The target is a putative PIN family toxin component of a toxin-antitoxin system from Segatella.

Target sequence: MVYAVIDTNIFVSALITHNSNASTVRVLESLFLHRIIPLYNDDIIKEYDEVLHRAKFKLSDDQICTVIELVKQNGIDSSRFPYAGEMPDEDDRVFYEVESVN

Starting minibinder sequence: MSKKELIEEAAEKMLDKPVIFLFHILMLGRKLRKRGYSLKEIEKAVDELEKLAKKIAKDPKEVEETVKEGKKLLKKMFPN

This is the structural model for those sequences.
């Protein structure tokens, strides 16, 4: 079980790909299986909302809102932890950010 | 799109991967909620989706498990 801020481009790739075996689809699968616990705050949610609605991606409102709800339902609002490094599960205290691949 | 067409569209996603099918179950629930359907009516639509998906599935047990998880998440999204 891993705590992470999910880079917005992971969701962009997962939603636009036709390849169900893509690594970004596996990240989405990990959210459903509770293998990754997404960390979020208002700024992160605002970025997801802004970026995913860009017309070039041709994503539906239902796709975008479902992803955001998934993050909120399975994730932790990191604004509740004002001190860095404090987490509910000390054994899985790992922070990483998945950047877009060149 | 009609409610029936939405259910049929979601059933087609069962052939891809359980995670993709699960995501489409959630999108179906959201679409029906926006149309004023109750949680009970949405769950009934998901039951219909399950029946269609099992007709084309190689592993009906996997369909059942994915639908069960989808219903759990829908209850969290629409608690009343």
């Amino acid at each position: 079980m891993v705590y992470a801020v999910i880079d917005t481009n992971i969701f962009v790739s997962a939603l636009i790909t036709h390849n169900s075996n893509a690594s970004t689809v596996r990240v989405l699968e990990s959210l459903f299986l509770h293998r990754i616990i997404p960390l979020y705050n208002d700024d992160i949610i605002k970025e997801y909302d802004e970026v995913l609605h860009r017309a070039k991606f041709k994503l539906s409102d239902d796709q975008i809102c479902t992803v955001i709800e998934l993050v909120k339902q399975n994730g932790i609002d990191s604004s509740r932890f004002p001190y860095a490094g404090e987490m509910p599960d000390e054994d899985d205290r790992v922070f990483y950010e998945v950047e877009s691949v060149n | 799109m009609s409610k029936k067409e939405l259910i049929e569209e979601a059933a087609e996603k069962m052939l891809d991967k359980p995670v993709i099918f699960l995501f489409h179950i959630l999108m179906l629930g959201r679409k029906l909620r926006k149309r004023g359907y109750s949680l009970k009516e949405i769950e009934k639509a998901v039951d219909e989706l399950e029946k269609l998906a099992k007709k084309i599935a190689k592993d009906p047990k996997e369909v059942e498990e994915t639908v069960k998880e989808g219903k759990k998440l829908l209850k969290k999204m629409f608690p009343n």

All structures and binding outcomes described here are computed predictions, not measurements.

## Variant 1

Q: Binder V19, in helix 2, rests against target L28, E29 and F32. Might V19→M make this a weaker binder?

A: Yes, it is predicted to be much weaker, and the starting design remains the incumbent. No reliable bound arrangement emerges. Methionine may be too long for a site that suits compact valine.

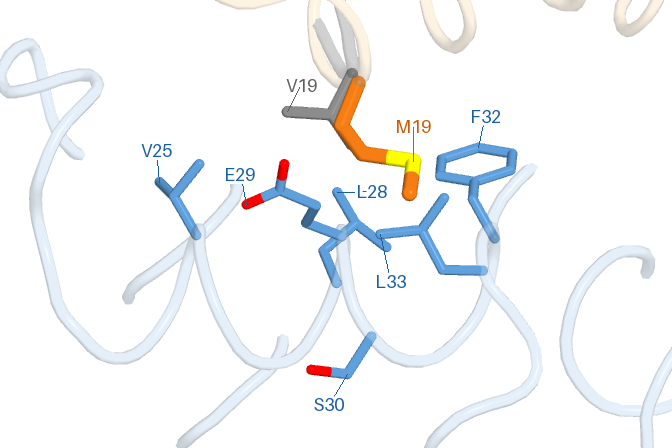
V19→M overlaid on the incumbent's pose near target L28, E29 and F32, with the old side chain gray, the new one orange and target residues blue. Only one of the repeated predictions is pictured each time, with dashes for its possible hydrogen bonds; the description keeps to bonds found in a majority of the models.

## Variant 2

Q: Binder L15, in helix 1, has no consistent target contact, while M27, in helix 2, meets target D62, Q63 and T66. Does L15→K + M27→S weaken or strengthen the grip?

A: It greatly weakens the predicted grip, and the incumbent stays. The binder's placement becomes uncertain. Serine probably supplies too little nonpolar surface, though this pair cannot separate the two effects.

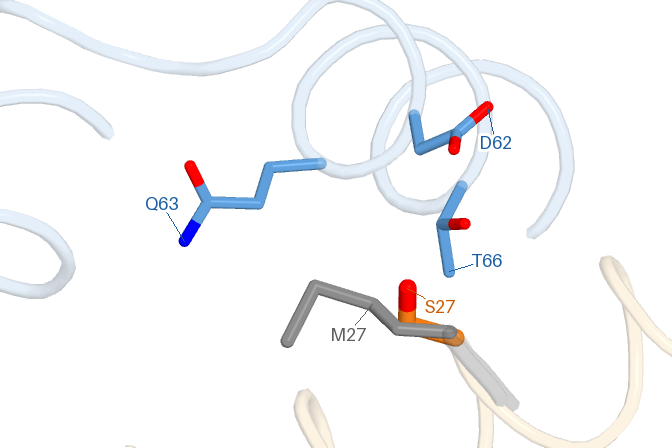
M27→S beside target D62, Q63 and T66.

## Variant 3

Q: Binder L22, in helix 2, touches target F32, while Y37, in a binder loop, has no regular partner. If only improvements are worth keeping, does L22→K + Y37→F qualify?

A: It doesn't; predicted binding goes down. The complex is too uncertain to interpret, but a charged lysine is plausibly a poorer neighbor than leucine for the target's aromatic ring. Y37→F may also contribute.

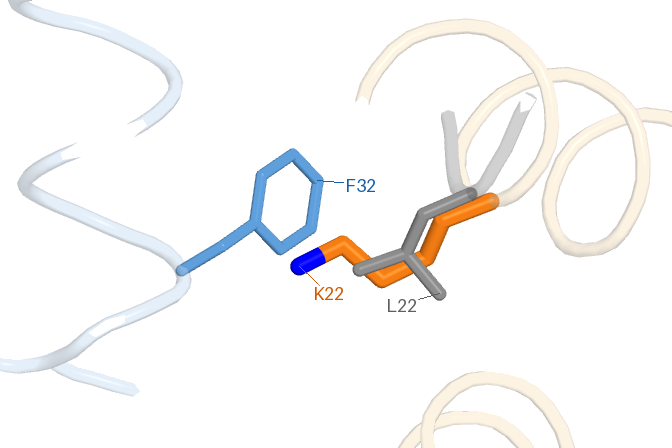
L22→K overlaid on the incumbent's pose beside target F32.

## Variant 4

Q: Binder L22 touches target F32, and its neighbor F23 nestles among target L15, F32, Q63, T66 and V67. Is L22→E + F23→I a gain-of-affinity pair?

A: No, computed affinity falls sharply, and the pair is dropped. No dependable pose results. Adding a charge and removing a ring could both spoil packing on this largely hydrophobic patch.

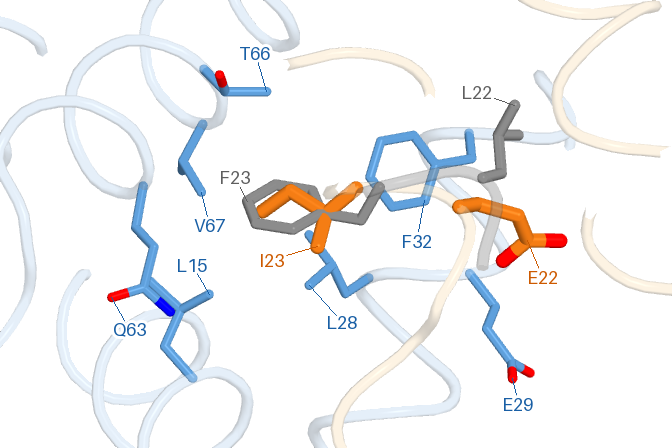
L22→E + F23→I near target L15, F32, Q63, T66 and V67.

## Variant 5

Q: Binder R30, in helix 2, forms salt bridges with target D61 and D62 and lies against C65. How is binding affected by R30→N?

A: Very negatively, in the prediction, so arginine stays. The binder cannot be placed with confidence. Short, neutral asparagine cannot form those salt bridges, which likely explains the loss.

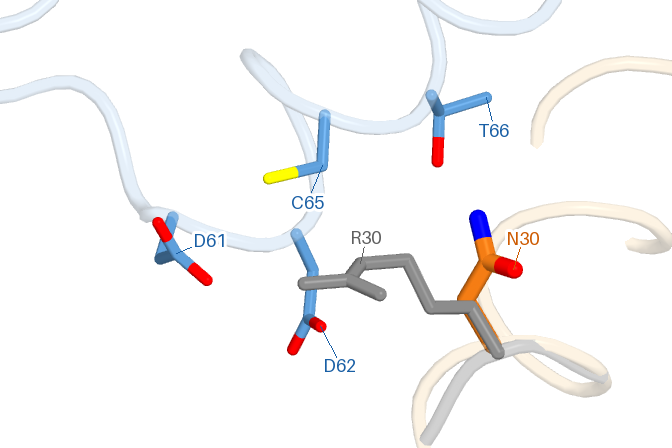
R30→N overlaid on the incumbent's pose near target D61, D62 and C65.

## Variant 6

Q: Binder V19 contacts target L28, E29 and F32, and binder I20 touches S20 in a target loop. Where does V19→M + I20→T belong: stronger binder, weaker binder or no change?

A: Weaker binder, as modelled, and neither substitution is kept. The pose is again unresolved. The loss is milder than with V19→M alone, so threonine may compensate in part, but no contacts show how.

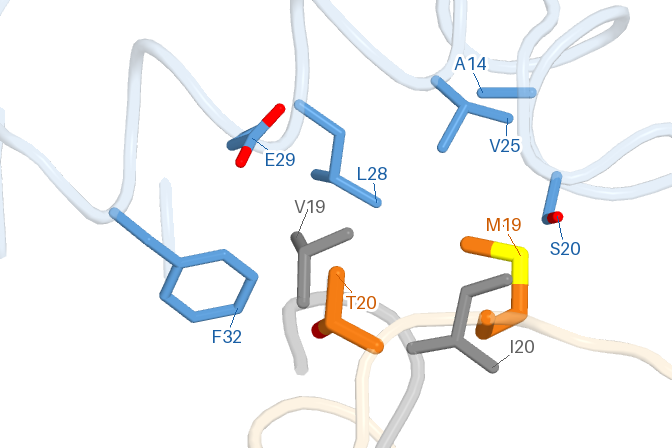
V19→M + I20→T overlaid on the incumbent's pose near target S20, L28, E29 and F32.

## Variant 7

Q: Binder K34, in helix 2, makes a salt bridge with target D62. Might K34→R make this a weaker binder?

A: Not weaker, just about equivalent in the prediction, so lysine stays. Arginine makes the same bridge, suggesting that either positive side chain serves.

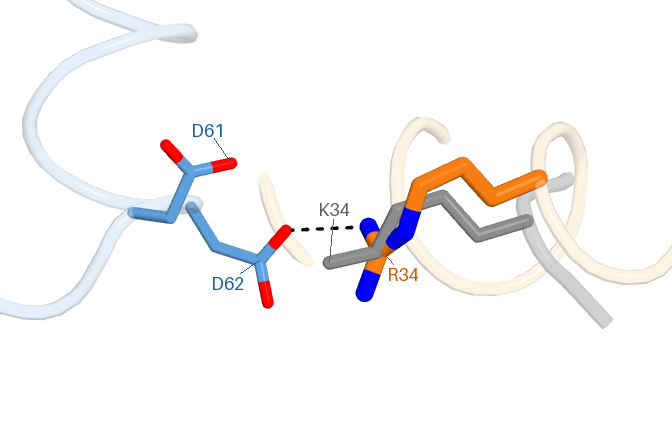
K34→R beside target D61 and D62.

## Variant 8

Q: Binder M27 lies against D62, Q63 and T66 on a target helix. Does M27→V weaken or strengthen the grip?

A: It strengthens the predicted grip, and this variant becomes the incumbent. Valine keeps the same partners, although binder I20 loses its contact with target S20 and binder R30 its bridge to target D61. A compact, less flexible nonpolar side chain may fit this surface better.

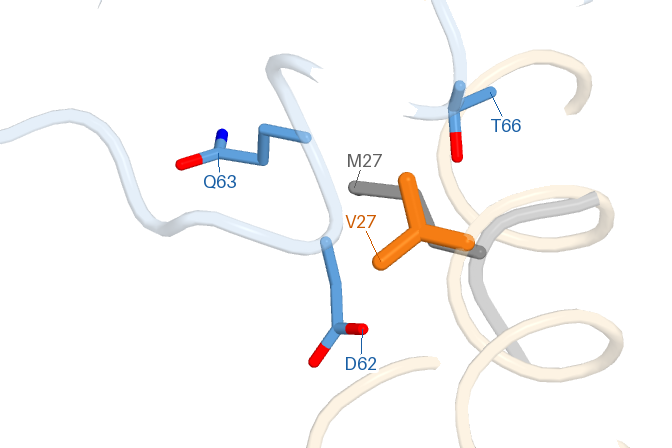
M27→V against target D62, Q63 and T66.

## Variant 9

Q: Binder V27 now sits against target D62, Q63 and T66. Does V27→E qualify as an improvement?

A: It doesn't; predicted binding drops steeply, and valine stays. No convincing complex emerges. Glutamate would put a negative charge beside target D62, probably adding repulsion to the loss of nonpolar packing.

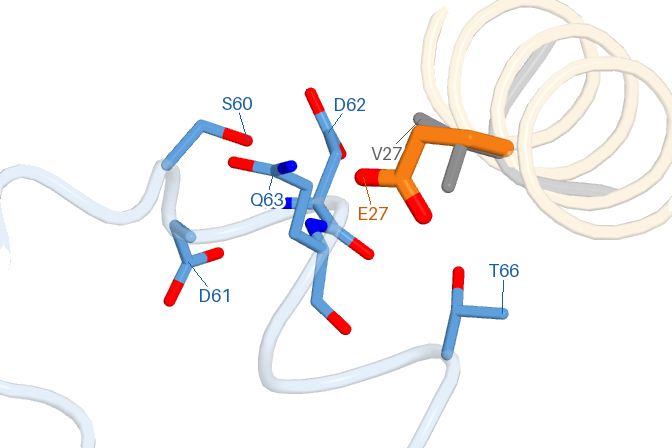
V27→E overlaid on the incumbent's pose near target D61, D62, Q63 and T66.

## Variant 10

Q: In binder helix 4, L73 contacts target F32, and K76 grazes target Q73 and N74. Is L73→V + K76→Y a gain-of-affinity pair?

A: No, computed affinity is essentially unchanged, and the incumbent stands. Both new residues keep the old partners. Binder D16 gains hydrogen bonding to target S20, binder K17 trades target S20 and E29 for V25, and binder F23 loses target F32. These shifts may cancel out.

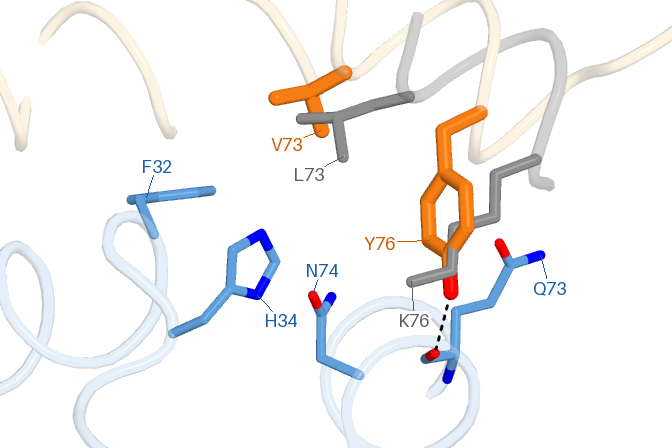
L73→V + K76→Y near target F32, Q73 and N74.

## Variant 11

Q: Binder V27 contacts target D62, Q63 and T66. How is binding affected by V27→S?

A: Very negatively, as modelled, so valine is retained. The binder adopts a different pose, with serine only brushing target F32 and Q73. A small polar residue seems unable to hold this part of helix 2 in place.

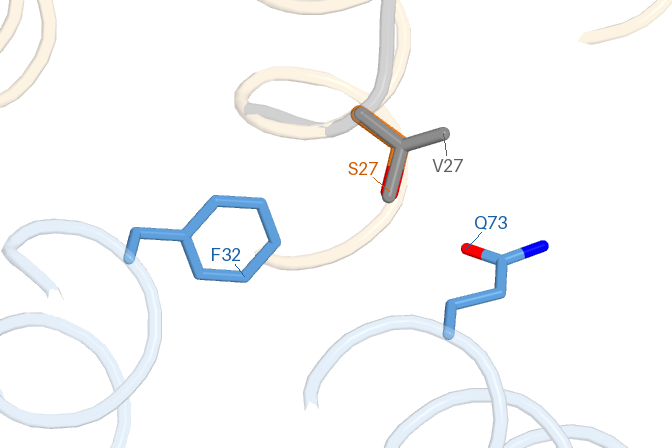
V27→S near target F32 and Q73, with the old binder overlaid on the new pose.

## Variant 12

Q: Binder K17, in the loop before helix 2, touches target S20 and forms a salt bridge with target E29. Which bin fits K17→G: stronger, weaker or no change?

A: Stronger, by a large predicted margin, and G17 joins V27 in the incumbent. Glycine only skims target S20, while binder V19 gains contact with target V25. Glycine's small size and backbone freedom may let helix 2 settle better, outweighing the lost bridge.

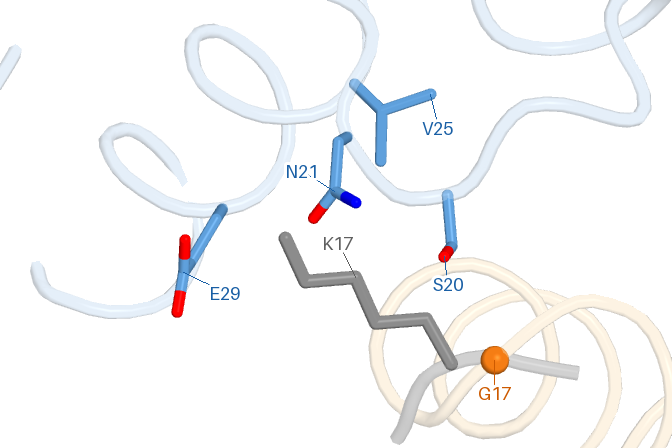
K17→G near target S20, N21, V25 and E29.

## Variant 13

Q: Binder R30 now lies against target D62 and C65, with a salt bridge to D62. Might R30→N make this incumbent a weaker binder?

A: Yes, it is predicted to be weaker, and arginine stays. Asparagine hydrogen-bonds to target T66 and E69, and binder R33 gains a bridge to E69. These apparently fail to replace arginine's packing and charge pairing.

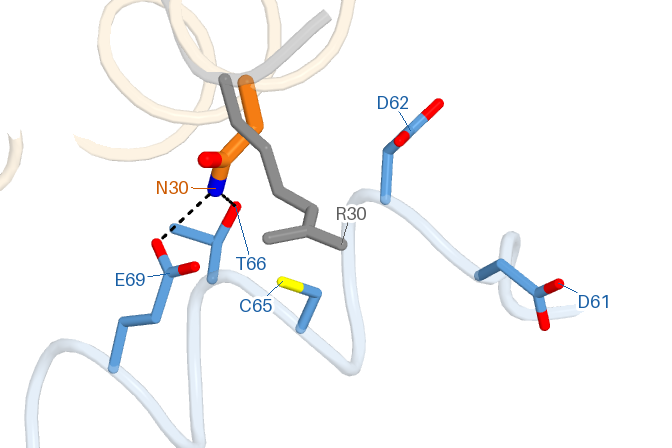
R30→N among target D62, C65, T66 and E69.

## Variant 14

Q: Binder V19 now nestles among target V25, L28, E29 and F32. Does V19→K weaken or strengthen the grip?

A: It weakens the modelled grip and is set aside. Lysine keeps target V25 and E29, adding a salt bridge to the latter, but loses L28 and F32. Binder D16 gains contacts with target H18 and S20. The lost hydrophobic packing probably matters more than these gains.

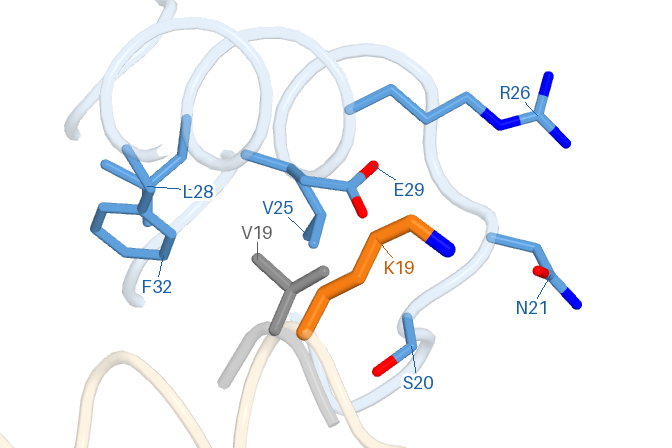
V19→K among target V25, L28, E29 and F32.

## Variant 15

Q: Binder K31, in helix 2, leans on target D62, and binder L73 on target F32. Does K31→I + L73→Y qualify as an improvement?

A: It qualifies; predicted binding goes up, and both substitutions enter the incumbent. Isoleucine still touches D62. Tyrosine spans target F32, L70 and N74, hydrogen-bonding to N74 and the F32 backbone. Binder H24 switches from packing against target Q63 to hydrogen-bonding with it. Tyrosine's ring and hydroxyl plausibly suit this mixed surface, but neither substitution is tested alone.

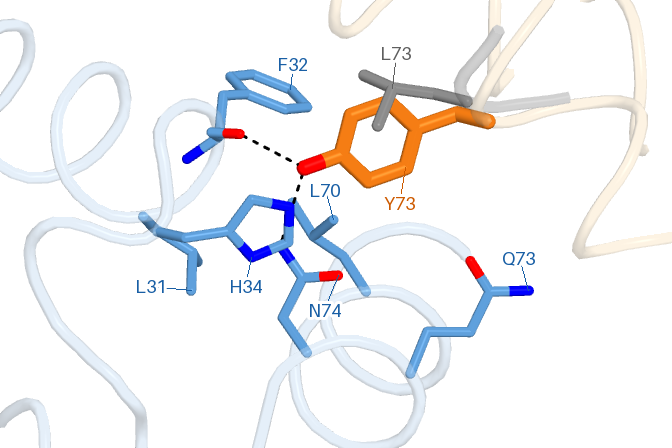
L73→Y beside target F32, L70 and N74.

## Variant 16

Q: Binder V27 still meets target D62, Q63 and T66. Is V27→Q a gain-of-affinity substitution?

A: No, it greatly reduces computed affinity, and valine stays. Glutamine touches the same residues, but binder H24 loses its hydrogen bond to target Q63, and binder R30 its packing against target D62. Burying a polar amide here may be costly and disturb its neighbors.

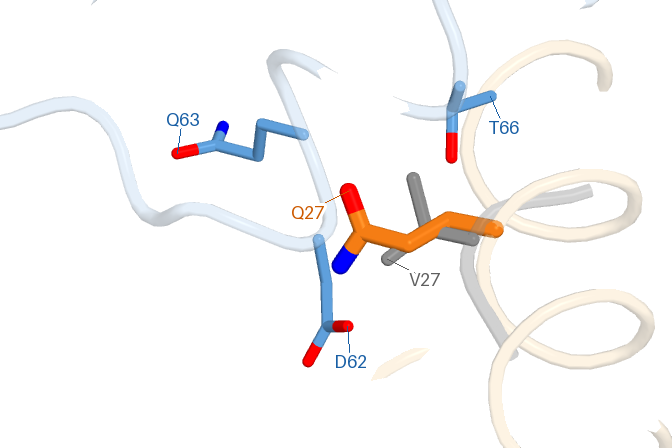
V27→Q against target D62, Q63 and T66.

## Variant 17

Q: Binder D16, in helix 1, touches and hydrogen-bonds to H18 in a target loop. How is binding affected by D16→N?

A: Hardly at all, in the prediction, so aspartate stays. Asparagine only grazes target H18 and S20, and binder H24 returns from hydrogen-bonding to simple contact with target Q63. The bond to H18 appears dispensable.

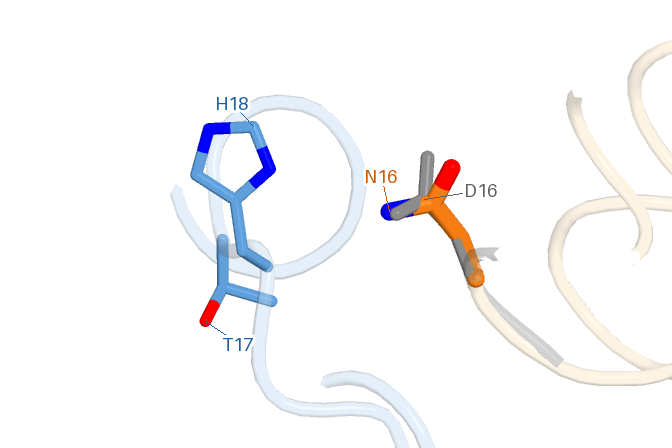
D16→N beside target T17 and H18.

## Variant 18

Q: Binder I31 rests on target D62. Which bin fits I31→V: stronger, weaker or no change?

A: No appreciable change is predicted, and isoleucine stays. Valine also reaches D62, suggesting that the extra carbon adds little.

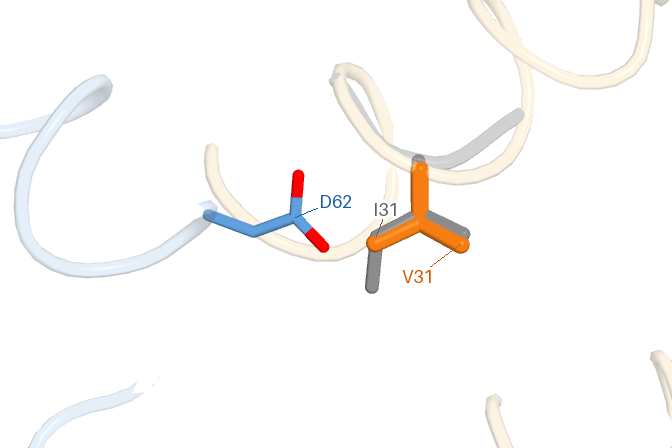
I31→V beside target D62.

## What the predictions favor

The best design overall is variant 15, which carries K17→G + M27→V + K31→I + L73→Y. It is predicted to bind far better than the start, with a confidently modelled interface.

Final sequence: MSKKELIEEAAEKMLDGPVIFLFHILVLGRILRKRGYSLKEIEKAVDELEKLAKKIAKDPKEVEETVKEGKKYLKKMFPN

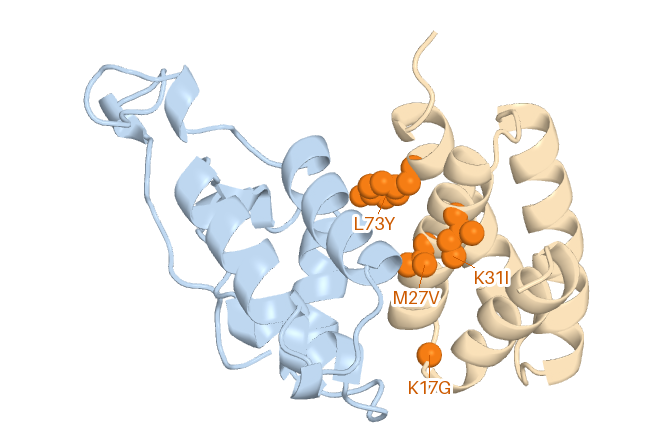
The whole final complex, with the target pale blue, the binder pale orange and side chains that differ from the start as orange spheres.

The predictions favor a nonpolar face on binder helix 2, with V19, L22, F23 and L26 gathered around target F32. Compact valine is the best residue tried at binder position 19, and also at 27, facing target D62, Q63 and T66. Farther along, positive side chains complement the target's acidic surface: arginine at 30, and lysine or arginine at 34.

Around this core, the predictions favor glycine at binder position 17, and tyrosine at 73 in combination with isoleucine or valine at 31. Position 16 accepts aspartate or asparagine.

They disfavor methionine or lysine at binder position 19, polar or acidic residues at 27, and asparagine at 30. A charge at 22 and loss of the ring at 23 also look unfavorable, though both are tested only alongside other substitutions.